Researcher: The target is phosphohistidine phosphatase from Actinomycetota: MPTLILARHAKAEAPAPGLNDSDRALELIGRKASTRLGQVIAEAGLSPDLALVSPSVRTQQTWKLMSAALPDCDTRFEEELYETHVAGLLEVLNGAGDAETVVVVGHEPTSSAAAAHLAGPGSDKTALQRVAHGLPTGTAAVLEFDCPWSEITSRCGRLTAVLSGRDVEE

The starting nanobody is: QGQLVESGGGLVQPGGSLRLSCADAGDVDDMNIMAWYRQAPGKERELVARIFFMGYPYYADFVKGRFTISRDNAKSTLYLQMNSLKPEDTAMYYCARIDTSRGRREYWGQGTRVTVSA

Folding the sequences together gives this model.
Amino acid sequence: MPTLILARHAKAEAPAPGLNDSDRALELIGRKASTRLGQVIAEAGLSPDLALVSPSVRTQQTWKLMSAALPDCDTRFEEELYETHVAGLLEVLNGAGDAETVVVVGHEPTSSAAAAHLAGPGSDKTALQRVAHGLPTGTAAVLEFDCPWSEITSRCGRLTAVLSGRDVEE
Amino acid sequence: QGQLVESGGGLVQPGGSLRLSCADAGDVDDMNIMAWYRQAPGKERELVARIFFMGYPYYADFVKGRFTISRDNAKSTLYLQMNSLKPEDTAMYYCARIDTSRGRREYWGQGTRVTVSA
Repeated sequence: MPTLILARHAKAEAPAPGLNDSDRALELIGRKASTRLGQVIAEAGLSPDLALVSPSVRTQQTWKLMSAALPDCDTRFEEELYETHVAGLLEVLNGAGDAETVVVVGHEPTSSAAAAHLAGPGSDKTALQRVAHGLPTGTAAVLEFDCPWSEITSRCGRLTAVLSGRDVEE
Repeated sequence: QGQLVESGGGLVQPGGSLRLSCADAGDVDDMNIMAWYRQAPGKERELVARIFFMGYPYYADFVKGRFTISRDNAKSTLYLQMNSLKPEDTAMYYCARIDTSRGRREYWGQGTRVTVSA
């Protein structure tokens, strides 16, 4: 049964003159949140076997730090994830093959929009409300599916949780 | 302070190949970016290629397909394989490391000269 973890990169440095957006790196607090998010995912009993990572600096750094608490898994860098919409994200997911648990490390607004798009009957109401407000940095939505990755479509999953590596407001 | 030392430059005919190396003796953040830049006479320094710590490469449009950037993290060494060289590739080539662990810091080598002439 496929499980999807849609993670937004952690807090990155602000835009600055001469700094390309794709080169913005994590701030120290974002590094700590990334490490913690990996721990929270592991504590939830989740073990990704495939990671689909946007190639920007901040998403790669987020995944590298998250992965420290997780089993080794196949990592693919997907240029489509850097500037995409829900349909593009679904196309990337449709190619996930035989993976059981996929983590996507990407960006807003697409991560929360995709979570809302895929959430169907049986979704957790608190998680739905959190996703509707958008995902904070260093935060992930968890969805479960009864269909293979090649068949994933609107409202076919259950949004079960929102997990965060942020240290703010328990 | 890291020291970046480039080597492998030289004189080559058009269509030839060179392999540049950059030894990095400095303190290495395993989430850094390494890059090759070049500067031709009378021109501004420009990015040639960069490679992220997990091995994902990025190439400037003008060199895509001809050059290959790679890194060996165990040896702290950055490479640039340059094929199908053109006279326009004549420049001083610089290695750079961008550390992000304590704010953005850039470290540069002194460069290695590449001359492509008939």

Modeller: All structures and binding changes here are computed predictions, not measurements.

Researcher: With each chain numbered sequentially, the first step is Y58K+S101L. Binder Y58 has no stable contact, and S101 grazes target R31. How would you describe the impact on binding?

Modeller: Positive, most likely, so this becomes the current lead. In CDR3, L101 rests against target R31, while K58 in CDR2 just reaches target E79. Leucine may suit the arginine's hydrocarbon stem, but neither swap can be credited alone.

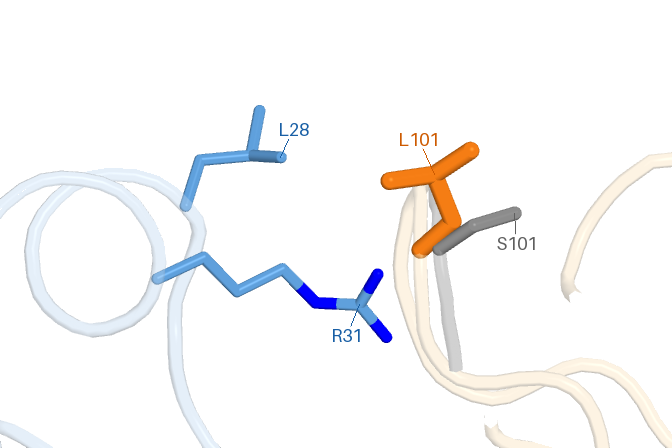
S101L is shown near target L28 and R31, with the old side chain gray, the new one orange and target residues blue. Throughout, dashed lines are the polar contacts of just the one model drawn; the discussion ignores those that don't recur across predictions.

Researcher: In CDR1, M31 lies against target R31, Q61, K64 and L65, and its backbone hydrogen-bonds to Q61. Is M31T an upgrade over the current lead?

Modeller: No, it's a large predicted downgrade. Threonine offers only a hydrogen bond to target R31, although binder D30 gains a salt bridge to target K64. The short, polar side chain probably cannot replace methionine's broad packing.

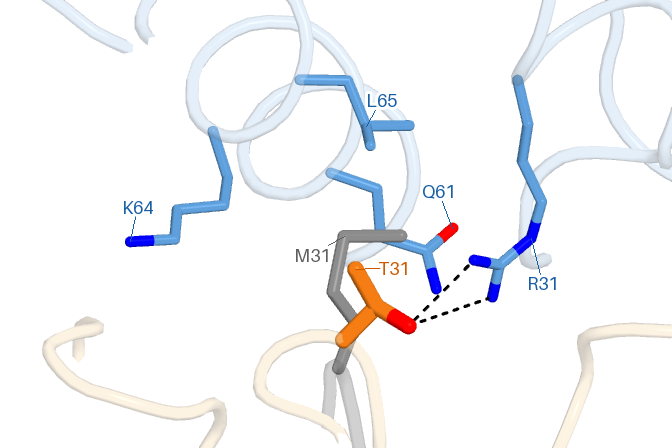
M31T is shown with target R31, Q61, K64 and L65.

Researcher: R102 in CDR3 has no lasting contact with the target. Estimate whether R102G improves, impairs or maintains binding.

Modeller: It likely improves binding, and the swap joins the current lead. G102 only brushes target L28, which hardly explains the gain. Glycine may let the loop settle better, or removing a positive charge near target R31 may help.

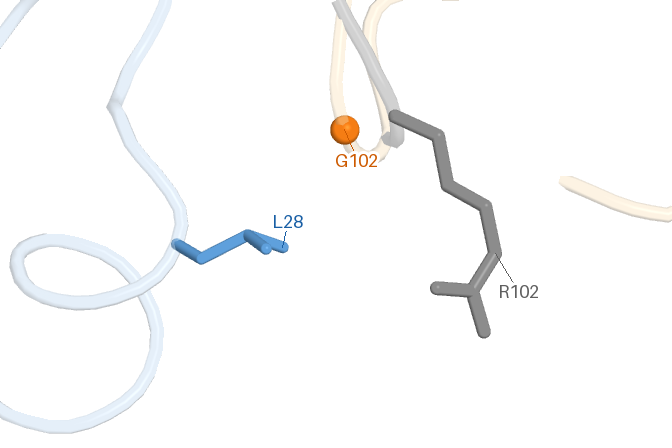
R102G is shown beside target L28.

Researcher: Binder F53 sits against target Q60, Q61 and K64. Binder R104 forms a salt bridge with target E13 and a hydrogen bond to the D23 backbone. Can F53S+R104Y be regarded as beneficial for engaging the target?

Modeller: No, it is predicted to be strongly detrimental. S53 scarcely reaches target K64, and Y104 trades both polar links for contact with target L19. Losing either the aromatic packing or the charge pair could be responsible.

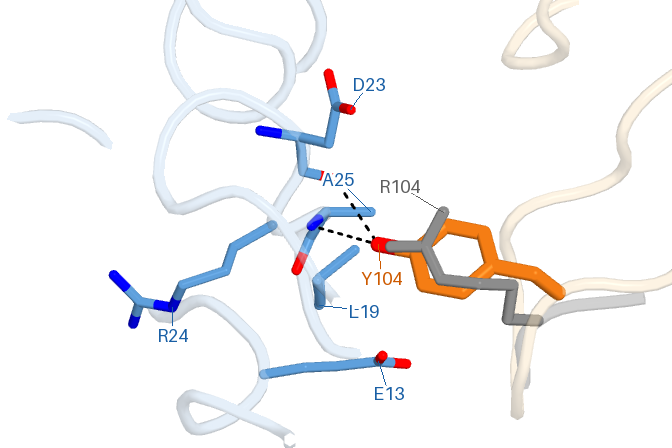
R104Y is shown with target E13, L19, D23, R24 and A25.

Researcher: Binder M54 nestles against target W63, K64 and F77, while binder L101 meets target R31. What impact does M54A+L101W have?

Modeller: Very negative, most likely. W101 covers target L28 and R31, but A54 makes no stable contact, and binder F53 comes away from target Q60 and Q61. I suspect the lost CDR2 packing, though the bulky tryptophan could also contribute.

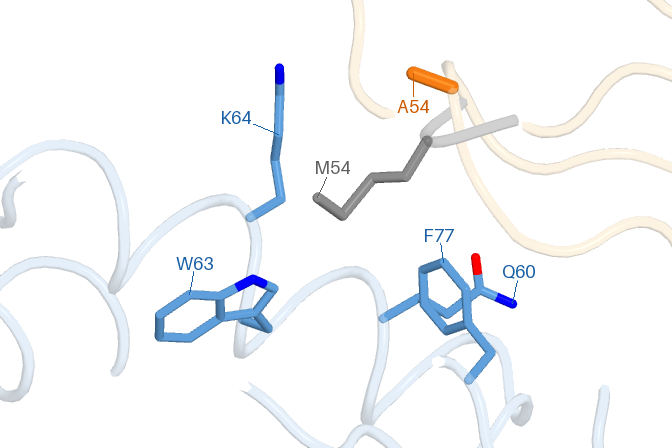
M54A is shown with target Q60, W63, K64 and F77.

Researcher: M54G changes only that methionine, which touches target W63, K64 and F77. Is it an upgrade?

Modeller: No, the prediction is a steep downgrade. Glycine has no steady partner, and binder F53 again loses target Q60 and Q61. This isolates position 54, where a long hydrophobic side chain seems both to grip the target and to keep its neighbour seated.

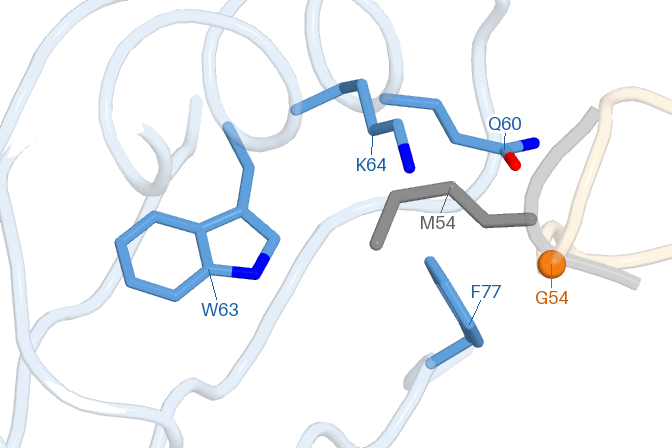
M54G is shown with target Q60, W63, K64 and F77.

Researcher: Binder M31 still contacts target R31, Q61, K64 and L65. Does M31Y improve, impair or maintain binding?

Modeller: It likely impairs binding severely. The modelled complex is too uncertain to say what the tyrosine touches. Since threonine also does poorly, this helical patch may need a slender, flexible, nonpolar side chain.

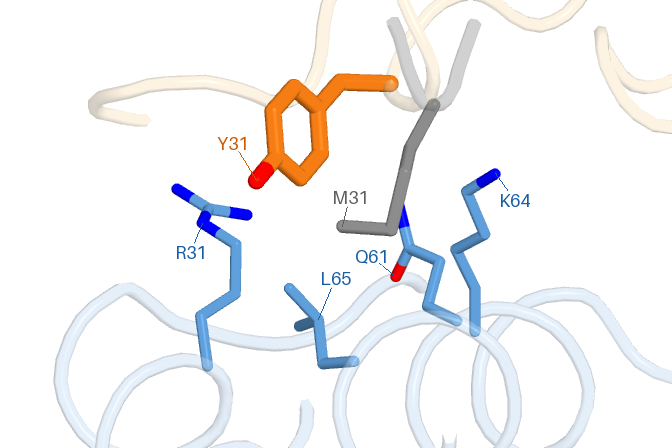
M31Y is shown with target R31, Q61, K64 and L65.

Researcher: R104H replaces the binder arginine that links to target E13 and the D23 backbone. Can it be regarded as beneficial?

Modeller: No, it is expected to be inconsequential, so R104 stays. Histidine hydrogen-bonds to target E13 and leans on E13 and L19. These contacts may offset the lost ones, suggesting that a salt bridge is optional here.

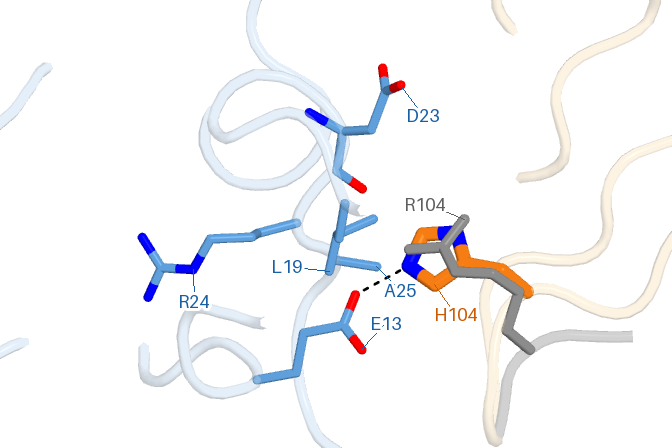
R104H is shown with target E13, L19, D23, R24 and A25.

Researcher: F52 in CDR2 rests on target V57 and Q60. How would you describe the impact of F52Y?

Modeller: Negligible, most likely, and the current lead is unchanged. Tyrosine meets the same target residues, so its ring appears to do the same job while the hydroxyl adds little.

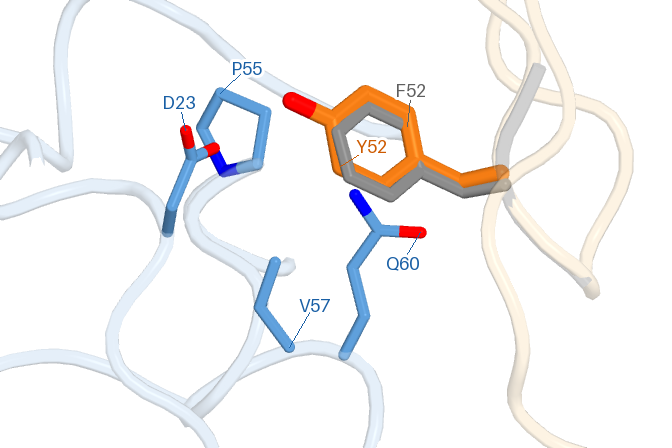
F52Y is shown with target D23, P55, V57 and Q60.

Researcher: In the current lead, D30 forms a salt bridge with target K64, and F53 lies along target Q60, Q61 and K64. Is D30Y+F53E an upgrade?

Modeller: No, it's a major computed downgrade. E53 takes over the salt bridge to target K64, but the ring's packing is gone and Y30 finds no steady partner. A charge pair may be a poor substitute for that aromatic surface, although the two swaps' effects cannot be separated.

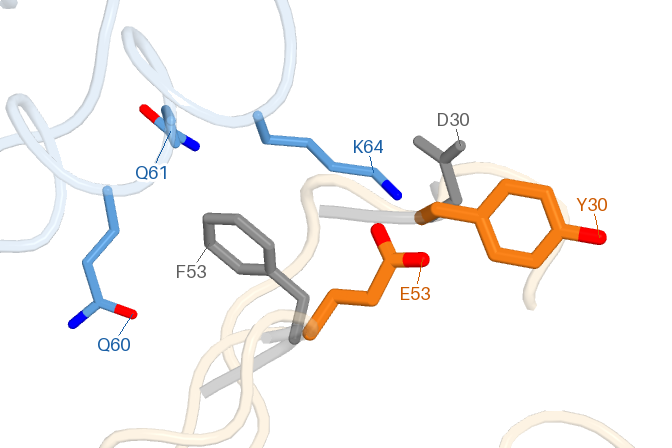
D30Y+F53E is shown with target Q60, Q61 and K64.

Researcher: F52R puts arginine in place of the binder ring touching target V57 and Q60. Would you estimate that it improves, impairs or maintains binding?

Modeller: It likely impairs binding. Arginine keeps those contacts, adds a salt bridge to target D23, and hydrogen-bonds to target S22 and the P55 backbone. Binder M54 shifts from target W63 and K64 to Q60. The contacts do not readily explain the drop, but confining a large charged group may cost more than its new bonds return.

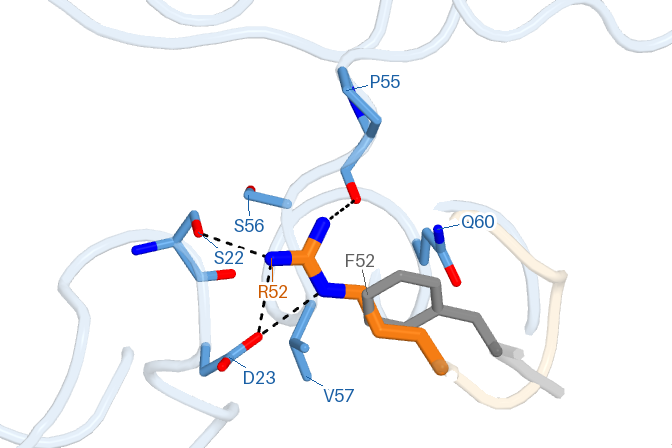
F52R is shown with target S22, D23, P55, S56, V57 and Q60.

Researcher: D29 in CDR1 makes a salt bridge with target R31. Can D29T be considered beneficial?

Modeller: No, it is modelled as highly detrimental. Threonine makes no lasting contact, and binder F53 slips off target Q60 and Q61. The charge pair may therefore help position the binder beyond CDR1 itself.

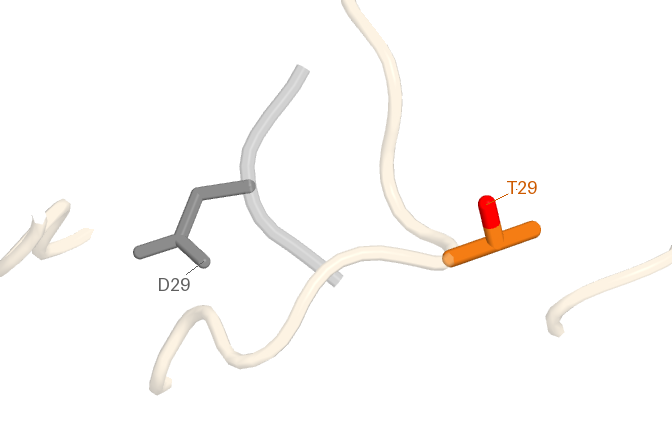
D29T is shown with the old binder laid onto the new pose and no target residue close enough to draw.

Researcher: Binder D29 pairs with target R31, and binder G102 skims target L28. How would you describe the impact of D29I+G102D?

Modeller: Strongly negative, most likely. Neither new residue holds a contact, and binder M31 loses its packing with target R31 and its backbone bond to Q61. Given D29T, losing the aspartate may be enough to explain this, leaving the effect of G102D unclear.

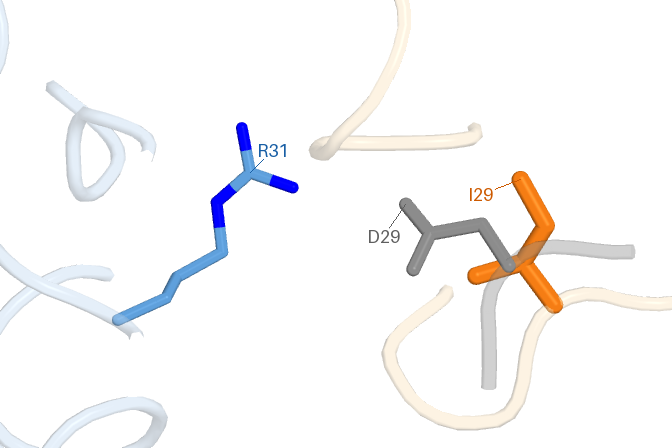
D29I is shown beside target R31.

Researcher: Y56 in CDR2 lies against target P55 and F77 and hydrogen-bonds to E79. Is Y56H an upgrade over the current lead?

Modeller: No, it's a predicted downgrade. Histidine retains target F77 and the bond to E79 but loses P55. Tyrosine's larger ring probably covers this nonpolar patch better.

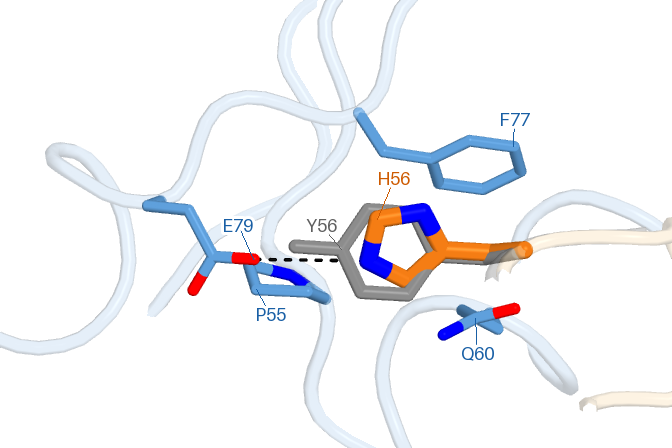
Y56H is shown with target P55, Q60, F77 and E79.

Researcher: Binder F52 still sits on target V57 and Q60. Estimate whether F52T improves, impairs or maintains binding.

Modeller: It likely improves binding, and T52 enters the current lead. Threonine touches target Q60 and hydrogen-bonds to it, while binder K58 gains a hydrogen bond to target S22. Binder M54 exchanges target W63 and K64 for Q60, as it does with F52R, so that shift alone cannot explain the gain. A compact, neutral, polar residue may let CDR2 fit more snugly.

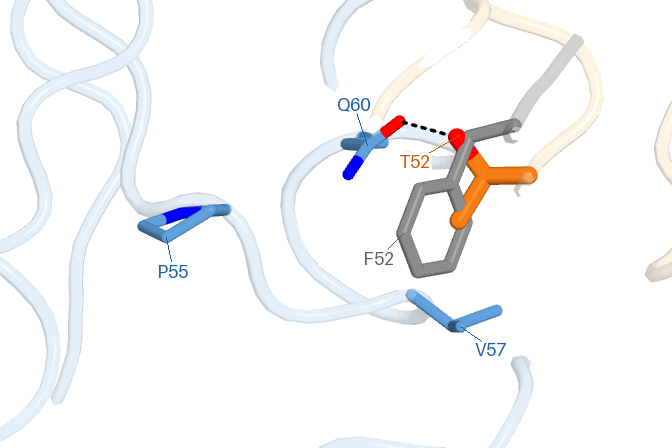
F52T is shown with target P55, V57 and Q60.

Researcher: Binder T52 now both touches and hydrogen-bonds to target Q60. Can T52D be regarded as beneficial?

Modeller: No, it is predicted to be severely detrimental. Aspartate keeps a hydrogen bond to target Q60 but loses the packing. With arginine also unfavourable and both aromatic rings tolerated, this site seems to prefer an uncharged residue with some nonpolar surface.

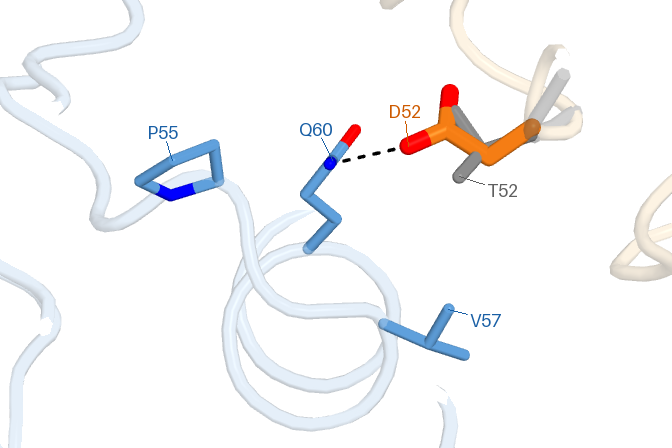
T52D is shown with target P55, V57 and Q60.

Researcher: Which design ranks best overall?

Modeller: The one carrying F52T+Y58K+S101L+R102G, whose predicted binding is far better than the start's, with a confidently modelled interface: QGQLVESGGGLVQPGGSLRLSCADAGDVDDMNIMAWYRQAPGKERELVARITFMGYPKYADFVKGRFTISRDNAKSTLYLQMNSLKPEDTAMYYCARIDTLGGRREYWGQGTRVTVSA

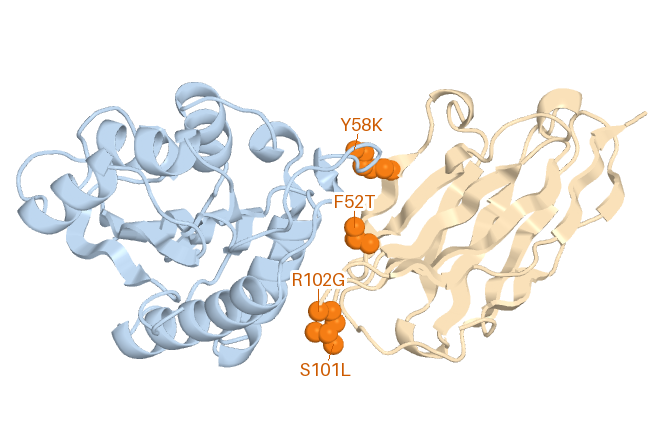
The final complex is shown with the target pale blue, the binder pale orange and the side chains that differ from the start as orange spheres.

Researcher: What does this target want from a binder?

Modeller: The predictions favor hydrophobic packing bordered by polar links. The target's helical surface from Q60 to L65 takes a flexible methionine at binder position 31 and probably an aromatic ring at 53, though that position changes only in paired swaps. The patch around target F77 favors methionine at binder position 54 and tyrosine at 56, which also reaches target P55 and E79. At binder position 52, small, neutral threonine does best against target Q60.

Target R31 favors an acidic partner at binder position 29. Nearby in CDR3, glycine is preferred to arginine at 102, and L101 is favored jointly with K58 in CDR2. Either arginine or histidine at binder position 104 can engage target E13. Binder I33, R50 and T100 also make contacts, but their importance is untested.

The predictions argue against shrinking binder residues 54 or 56, putting threonine or tyrosine at 31, removing the acid at 29, or placing either charge at 52, even when it brings extra contacts.